Researcher: The target is a dinitrogenase iron-molybdenum cofactor biosynthesis domain-containing protein from Clostridia: MKIAISSLDCGLDSKIDPRFGRAKFIVCYDSNTTDIECIDNSKNYNAVQGAGIKTAELVVQKNCDIVISGYLGPKAFNALNNANVKCYQKDSGTIAEAISEYEAGALSESTQANAKGHW

The starting nanobody, numbered sequentially along its chain, is: QVQLVESGGGLVQAGGSLRLSCAASGRLSSVLTLGWFRQAPGKERESVAAIFERRDSIHYADSVKGRFTISRDNSKNTVYLQMNSLKPEDTAVYYCAAFNLDERNGGHLKRYWGQGTQVTVSS

This is the structural model for those sequences.
């Protein structure tokens, strides 16, 4: 299972960026291999519009199964949902904490967008 | 390193109680998550209860809320799971788990598991 997390920096001790589409990095963690890939999202971070849907496309291209983030706009959520990527809410703490809380079943699944557009 | 040894499992009638113990050989206060997981035959392992050390918070699976209590005793380096009002569907192997961030090699998430203790709840 691959877990994508919106992040302020690269690494497991990095802080979550609660803004999915405007995160500078997406950390992709493989729970089977424990491998980490840190994906530079700076093109989407700086986008005038469409950052959320472009970030969602990146996550889908990396074959991630779930996303952990604080805030998802409607277009990003719909793109992820259409690609069968489940979304879980966490808006603070570290990447390692997000992974451990997801694995403990402590994160709530998002069933709708929780940020207005243009994220 | 952390080594975990579970004890306290057994056979109990529905409605009964058991207390599981998990003795640790490392510092439990340095971990991210301490918890209990369970696996019934033919099912995937699932989280039962967890302590998130840095957030100082506890989470329970919905199926056990109000019946199970996780706790720890730092003086004995031990984690407990008090299981009350047991049901046949609680039958499983119960595993103690600790999740650490190993910072020495650039940050790796380490998972430590005990060997498991069987809990069987008869109807």
């Amino acid at each position: 299972m691959k877990i994508a997390i919106s992040s302020l920096d690269c690494g497991l001790d990095s802080k979550i960026d609660p803004r999915f589409g405007r995160a500078k990095f997406i950390v992709c963690y493989d729970s089977n291999t424990t491998d980490i890939e840190c994906i530079d999202n700076s093109k989407n971070y700086n986008a005038v519009q469409g950052a959320g849907i472009k970030t969602a496309e990146l996550v889908v291209q990396k074959n991630c199964d779930i996303v952990i983030s604080g805030y998802l706009g409607p277009k990003a959520f719909n793109a992820l949902n259409n690609a069968n990527v489940k979304c879980y809410q966490k808006d603070s703490g570290t990447i390692a904490e997000a992974i451990s809380e997801y694995e403990a079943g402590a994160l709530s699944e998002s069933t709708q967008a929780n940020a207005k557009g243009h994220w | 390193q952390v080594q975990l040894v579970e004890s306290g499992g057994g056979l109990v009638q529905a409605g009964g109680s058991l207390r599981l113990s998990c003795a640790a050989s490392g510092r439990l206060s340095s971990v991210l998550t301490l918890g209990w997981f369970r696996q019934a035959p033919g099912k995937e392992r699932e989280s039962v209860a967890a302590i998130f050390e840095r957030r100082d918070s506890i989470h329970y699976a919905d199926s056990v809320k109000g019946r199970f209590t996780i706790s720890r005793d730092n003086s004995k380096n031990t984690v407990y799971l008090q299981m009350n009002s047991l049901k046949p569907e609680d039958t499983a192997v119960y595993y103690c788990a600790a999740f650490n961030l190993d910072e020495r090699n650039g940050g790796h998430l380490k998972r430590y598991w005990g060997q498991g203790t069987q809990v069987t709840v008869s109807s």

Modeller: All structures and binding effects here are computational predictions, not experimental measurements.

Researcher: Step 1 edits the binder with Arg55→Tyr + Leu109→Val. Arg55, in CDR2, salt-bridges target Glu101 near the like-charged Lys90. Leu109, in CDR3, rests against target Tyr29, Ala96 and Ile99. Does this bring stronger binding than the starting parent's?

Modeller: No, predicted binding weakens. Tyr55 hydrogen-bonds to target Lys90 and Glu97, while Val109 keeps Ala96 and Ile99 and bonds to Tyr29 through its backbone. These gains may not repay the lost Glu101 bridge and Tyr29 packing.

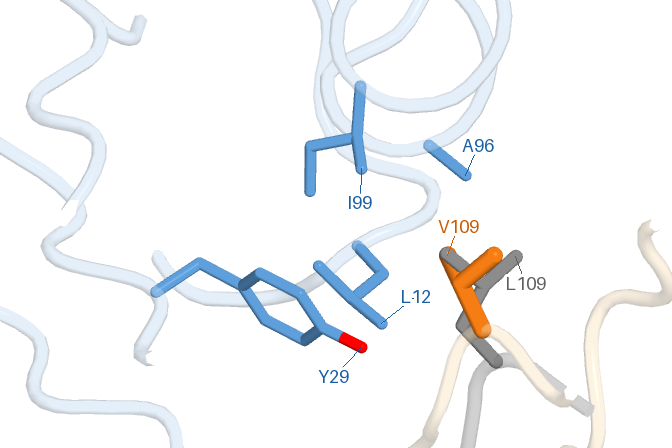
Leu109→Val, with the old side chain gray, the new one orange, and target Leu12, Tyr29, Ala96 and Ile99 blue. In every panel, a dashed line is a polar contact in that particular model; the text counts only contacts that most of the models share.

Researcher: Step 2 is Phe52→Tyr + Arg54→Tyr + Arg111→Ser. In CDR2, Phe52 contacts target Glu101, Ala104 and Ala106, and Arg54 touches Glu97. In CDR3, Arg111 hydrogen-bonds to target Tyr29 and salt-bridges Glu103. What is predicted for complex formation?

Modeller: It is predicted to be strongly disfavoured, with no reliable pose. Removing two positive charges facing acidic residues could contribute, but no edit is isolated.

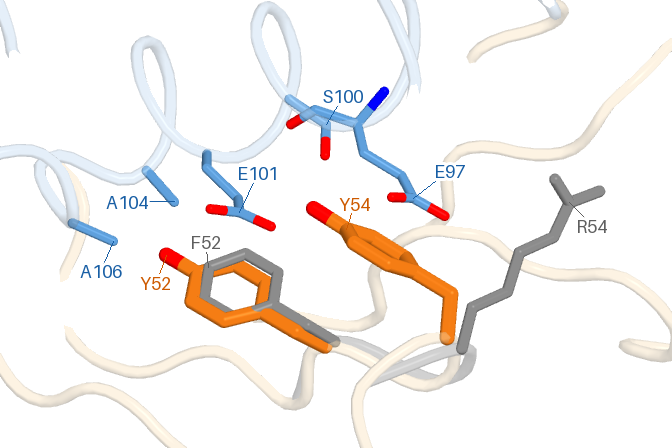
Phe52→Tyr + Arg54→Tyr overlaid on the parent's pose, near target Glu97, Glu101 and Ala104.

Researcher: Step 3, Arg54→Ser + Arg55→Glu + Arg111→Ser, replaces the arginines facing Glu97, Glu101 and Glu103 on the target helix. How is the favourability of binding affected?

Modeller: It drops steeply in the prediction, and the binder's placement becomes uncertain. Losing three positive charges and adding a negative one probably suits this acidic helix poorly.

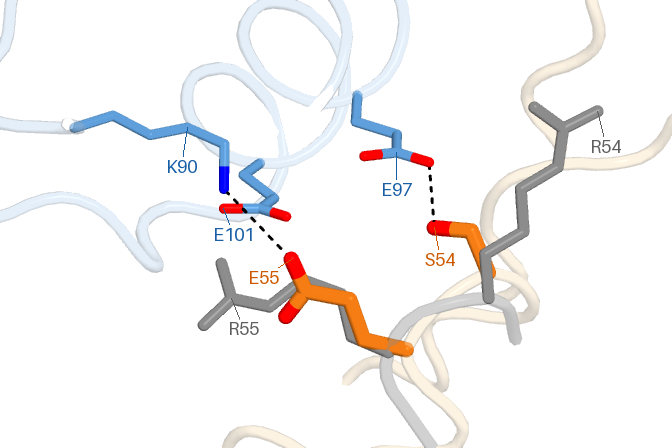
Arg55→Glu + Arg54→Ser beside target Lys90, Glu97 and Glu101.

Researcher: Step 4, Arg55→Gly + Arg111→Pro, changes the salt-bridge partners of target Glu101 and Glu103. Does it cost us anything?

Modeller: Yes, some predicted binding is lost. Gly55 has no lasting contact and Pro111 only grazes target Thr34. The missing bridges are a likely cause, though glycine and proline can also alter loop shape.

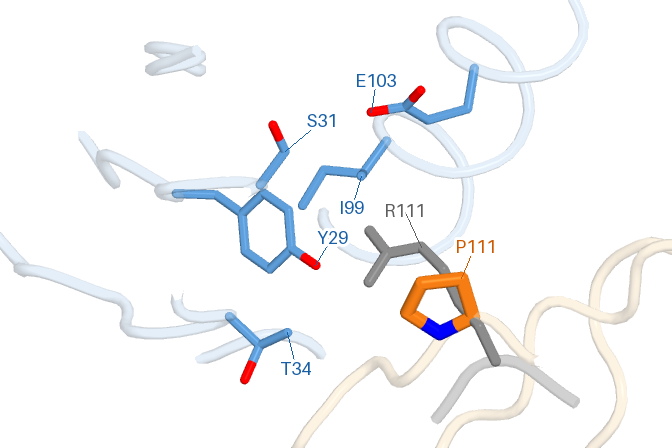
Arg111→Pro beside target Tyr29, Thr34 and Glu103.

Researcher: Step 5 is Phe52→Tyr + Arg55→Lys + Phe99→Leu. The first two positions meet target Glu101, and Phe99, in CDR3, lies against target Ser100. What is the consequence?

Modeller: Modelled binding becomes much weaker, without a dependable pose. Charge is preserved, so side-chain shape or the added hydroxyl may be responsible.

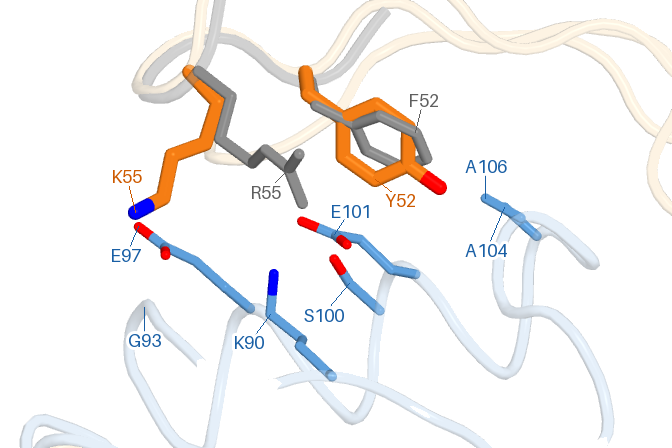
Phe52→Tyr + Arg55→Lys overlaid on the parent's pose, near target Lys90, Glu101 and Ala104.

Researcher: Step 6 is Gly107→Asn + His108→Arg + Leu109→Phe, all in CDR3. Gly107 and His108 brush target Leu12, while Leu109 meets Tyr29, Ala96 and Ile99. Does this do anything to binding?

Modeller: Yes, it strengthens predicted binding, and this becomes the parent. Asn107 hydrogen-bonds to the target's Leu12 backbone and touches Ile36, Arg108 makes only glancing contacts, and Phe109 lies against Tyr29, Ile99 and Ser100. Binder Arg54 also gains salt bridges to Asp13 and Glu97. The aromatic ring may fill this largely hydrophobic patch better, but the credit belongs to the combination.

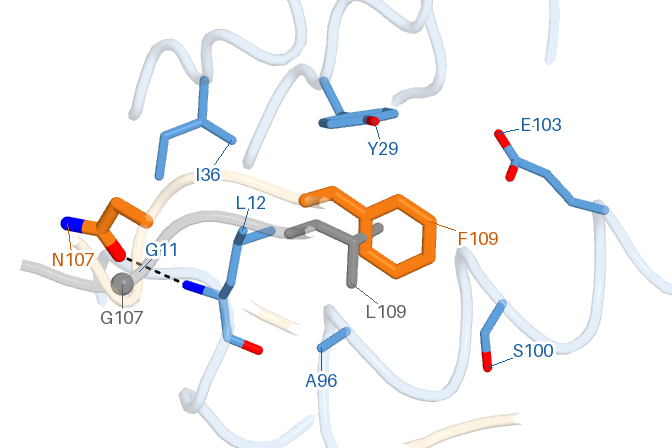
Leu109→Phe + Gly107→Asn beside target Leu12, Tyr29, Ile36 and Ser100.

Researcher: Step 7 is Phe52→Leu + Phe99→Met + Asn107→Ile. The two rings cover the target from Ser100 to Ala106, and Asn107 bonds to its Leu12 backbone. Is binding stronger than the parent's?

Modeller: No, predicted binding roughly matches, so the parent stays. Leu52 keeps target Ala106, Met99 touches Ser100 and Glu103, and Ile107 meets Leu12 and Asp13. New packing may offset the lost polar contacts.

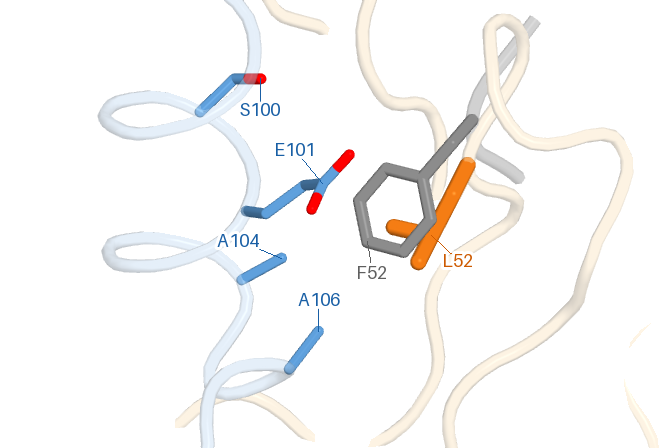
Phe52→Leu beside target Glu101, Ala104 and Ala106.

Researcher: Step 8 is His59→Asn + Phe109→Leu. His59, in CDR2, hydrogen-bonds to the target's Gly105 backbone and touches Ala106, while Phe109 sits against Tyr29, Ile99 and Ser100. How should complex formation respond?

Modeller: It is predicted to be disfavoured. Asn59 retains only target Ala106, and Leu109 exchanges Ser100 for Leu12. Either the lost hydrogen bond or the lost ring could matter.

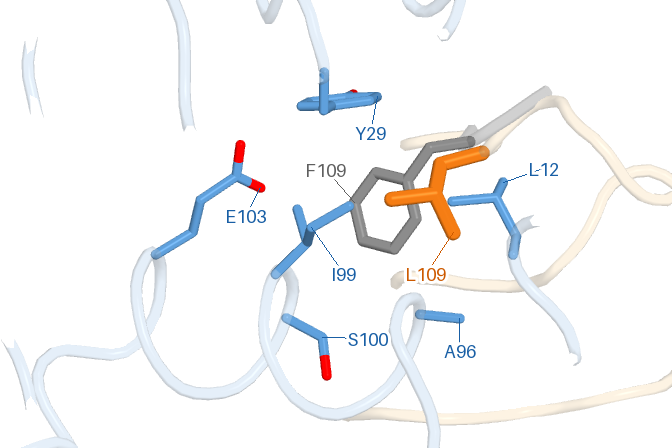
Phe109→Leu beside target Leu12, Tyr29, Ile99 and Ser100.

Researcher: Step 9 is Phe52→Tyr + Leu101→Asp + Asn107→Thr. Phe52 covers the end of the target helix. Binder Leu101, in CDR3, touches target Leu12 and Ala96, and Asn107 also meets Leu12. What happens to the favourability of binding?

Modeller: It is computed to fall sharply, and no trustworthy pose emerges. Aspartate would put a charge against nonpolar residues, which is plausibly costly, though the other edits may contribute.

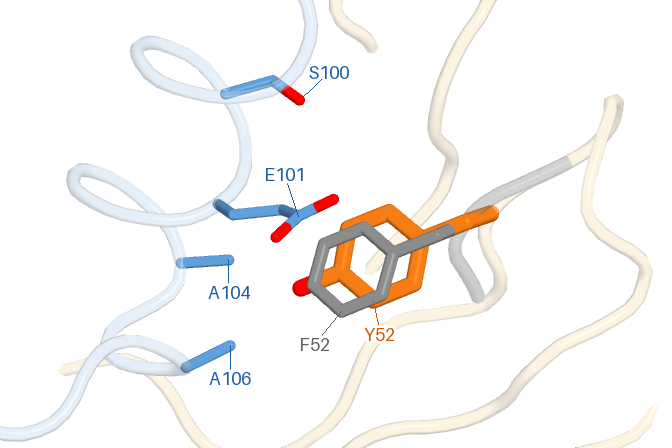
Phe52→Tyr overlaid on the parent's pose, near target Glu101, Ala104 and Ala106.

Researcher: Step 10 is Ala50→His + His59→Met + Asn107→Tyr. Ala50, in CDR2, skims target Ala104, while the other two bond to the target backbone at Gly105 and Leu12. Is there a cost?

Modeller: Yes, a large loss of predicted binding, with the pose unresolved. Added bulk may crowd the interface while both backbone bonds are put at risk.

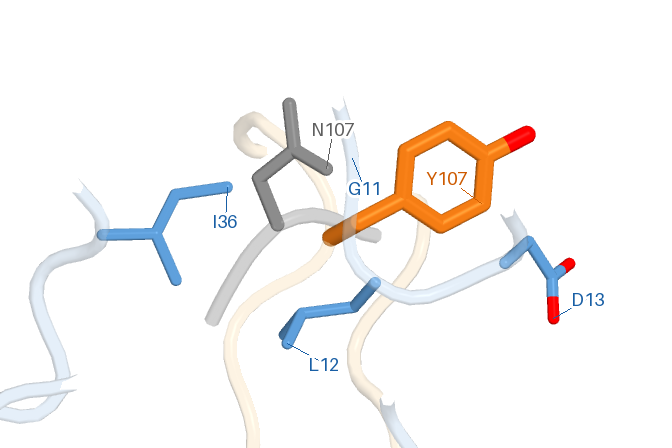
Asn107→Tyr overlaid on the parent's pose, near target Leu12, Asp13 and Ile36.

Researcher: Step 11 is Leu32→Ile + Phe52→Tyr. Leu32, in CDR1, touches target Ala96, and Phe52 meets Glu101, Ala104 and Ala106. What follows for binding?

Modeller: It is expected to become far weaker, again without a reliable pose. Every variant carrying Tyr52 fares this way, suggesting that its hydroxyl fits poorly, although that edit never appears alone.

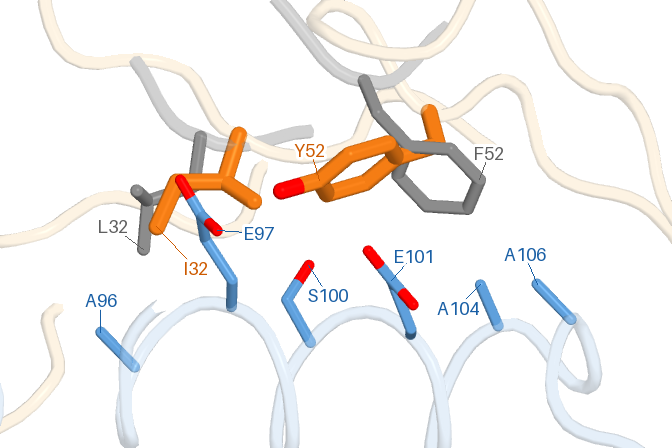
Phe52→Tyr + Leu32→Ile beside target Ala96, Glu101 and Ala104.

Researcher: Step 12, Phe52→Thr + Phe99→Arg, replaces the rings lying on target Ala104 and Ser100. Does it affect binding at all?

Modeller: Yes, it greatly weakens predicted binding and leaves the placement uncertain. These positions probably need nonpolar packing, even with acidic residues nearby.

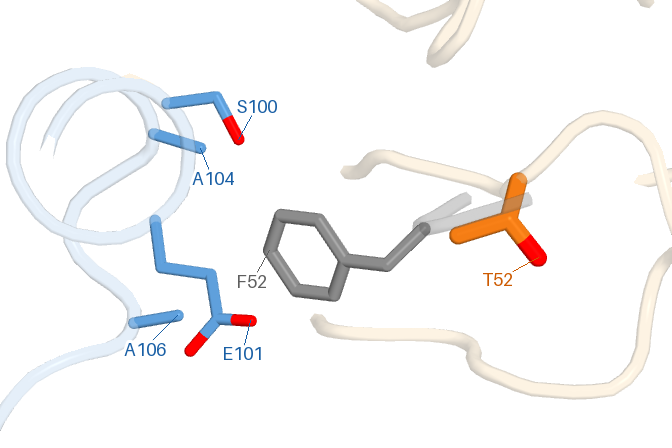
Phe52→Thr overlaid on the parent's pose, near target Glu101, Ala104 and Ala106.

Researcher: Step 13 is Arg54→Met alone. Arg54 salt-bridges target Asp13 and Glu97. Does methionine give stronger binding?

Modeller: No, modelled binding weakens. Met54 still touches Glu97, but apparently offers nothing polar enough to replace the two bridges.

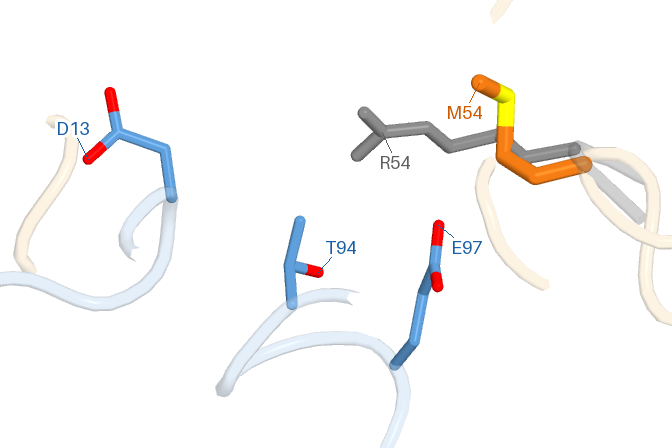
Arg54→Met beside target Asp13, Thr94 and Glu97.

Researcher: Step 14 is Thr33→Ala + Arg54→Ser. Thr33, in CDR1, hydrogen-bonds to target Ser100, and Arg54 holds those same bridges. What is the forecast for complex formation?

Modeller: It is predicted to be favoured, and both edits enter the parent. Ala33 scarcely reaches Ser100, while Ser54 hydrogen-bonds to Glu97. Binder Arg108 gains a bond to the target's Thr34 backbone, though Asn107 loses its Leu12 and Ile36 contacts. Position 54 evidently can do without a charge here. Serine's hydrogen bond may distinguish it from methionine, or Ala33 may supply the gain.

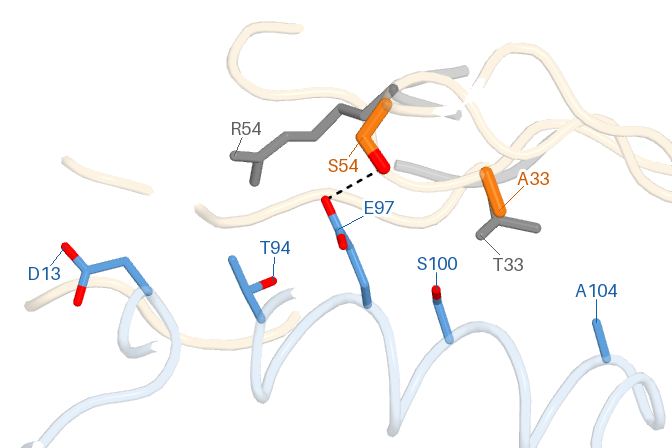
Arg54→Ser + Thr33→Ala beside target Asp13, Glu97 and Ser100.

Researcher: Step 15 is Phe109→Leu alone, where the ring contacts target Tyr29, Ile99 and Ser100. How does the favourability of binding change?

Modeller: It goes far down in the prediction. Leu109 keeps Tyr29 and Ile99 but not Ser100. Binder Phe99 also loses Ser100, and Arg108 and Arg111 lose bonds to the target backbone at Thr34 and Ser31. The ring may help position the surrounding loop.

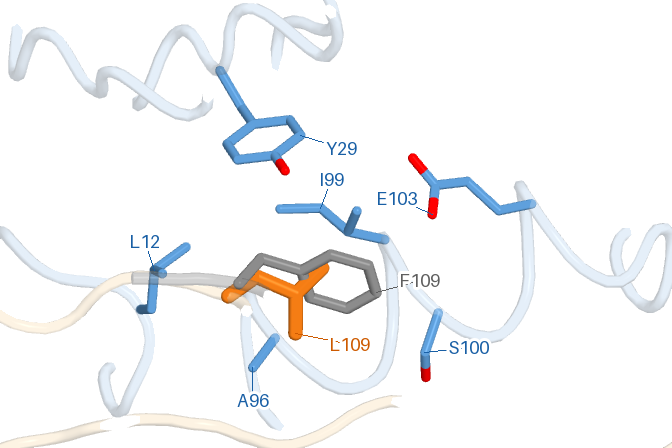
Phe109→Leu beside target Tyr29, Ile99 and Ser100.

Researcher: Step 16 is Gly106→Arg, at a CDR3 position with no persistent target contact. What consequence does it have?

Modeller: Predicted binding becomes stronger, making this the parent. Arg106 lies against target Asp13 and salt-bridges it, and binder Asn107 regains Leu12 and Ile36. The new charge pair probably anchors CDR3 to this target loop.

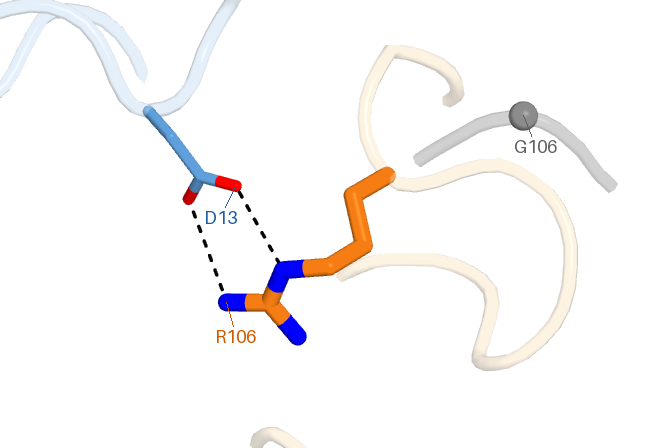
Gly106→Arg beside target Asp13, with the earlier binder overlaid on the variant's pose.

Researcher: Step 17 applies Phe109→Leu to this parent, again replacing the ring against target Tyr29, Ile99 and Ser100. Does it cost anything here?

Modeller: Yes, much predicted binding is lost. Leu109 touches target Leu12, Tyr29 and Ile99, and binder Arg111 again loses its bond to the Ser31 backbone. The Asp13 bridge apparently cannot make up for the ring.

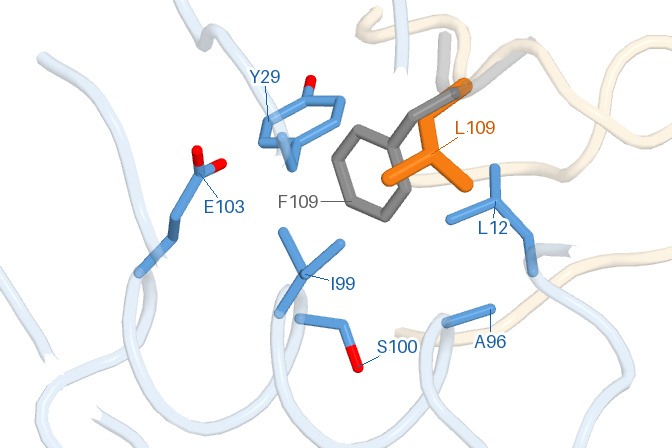
Phe109→Leu beside target Leu12, Tyr29 and Ile99.

Researcher: Step 18 is Phe52→Val + Ile58→Leu + Phe109→Leu. Phe52 covers target Glu101, Ala104 and Ala106, Ile58 in CDR2 has no stable contact, and Phe109 occupies the Tyr29 patch. Does this change binding?

Modeller: Not really; it is predicted to be about neutral, so the parent stays. Val52 keeps only target Glu101, while Leu109 reaches Leu12, Tyr29, Ala96 and Ile99. Binder Phe37 and Phe99 gain packing against Ala104, but Ser54 loses its Glu97 bond. The interface may resettle, though the contacts do not clearly explain why leucine is tolerated here.

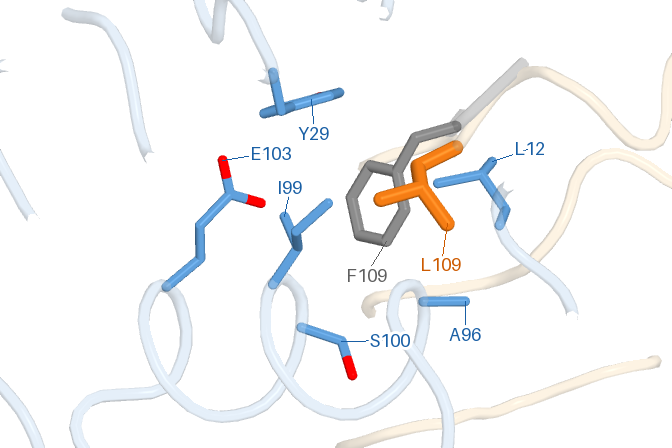
Phe109→Leu beside target Leu12, Tyr29, Ala96 and Ile99.

Researcher: Which design is best overall?

Modeller: The parent from step 16, predicted to bind far better than the start, with a confidently modelled interface. It carries Thr33→Ala + Arg54→Ser + Gly106→Arg + Gly107→Asn + His108→Arg + Leu109→Phe: QVQLVESGGGLVQAGGSLRLSCAASGRLSSVLALGWFRQAPGKERESVAAIFESRDSIHYADSVKGRFTISRDNSKNTVYLQMNSLKPEDTAVYYCAAFNLDERNRNRFKRYWGQGTQVTVSS

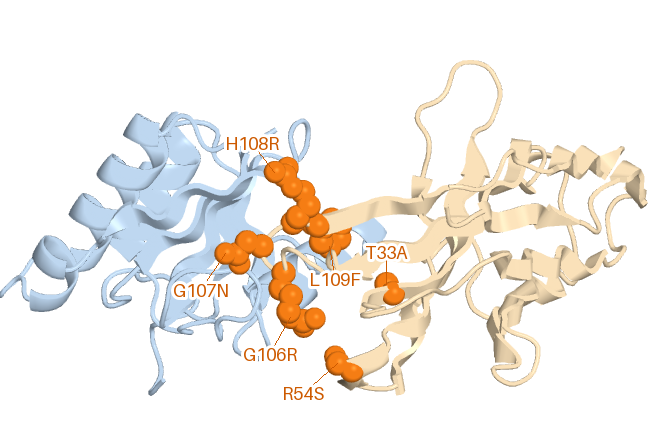
The final complex, with the target pale blue, the binder pale orange and side chains differing from the start as orange spheres.

Researcher: What does this target want from a binder?

Modeller: The predictions favour nonpolar packing along its helix, from binder Leu32, Phe52, Phe99, Leu101 and especially Phe109, whose ring meets target Tyr29, Ile99 and Ser100. Around that core they favour arginines at binder positions 106, 108 and 111, paired in the final model with target Asp13, Asp35 and Glu103, although only Arg106 is tested alone. Binder Ser47, His59 and Asn107 supply hydrogen bonds to the target backbone, while Ser54 and Arg55 bond to target Glu97 and Ser92.

They argue against stripping several arginines, placing methionine at binder position 54, or shrinking Phe109 to leucine by itself. Less certainly, since the evidence comes from combined edits, they disfavour replacing His59, putting tyrosine or threonine at binder position 52, or adding charges at binder positions 99 and 101.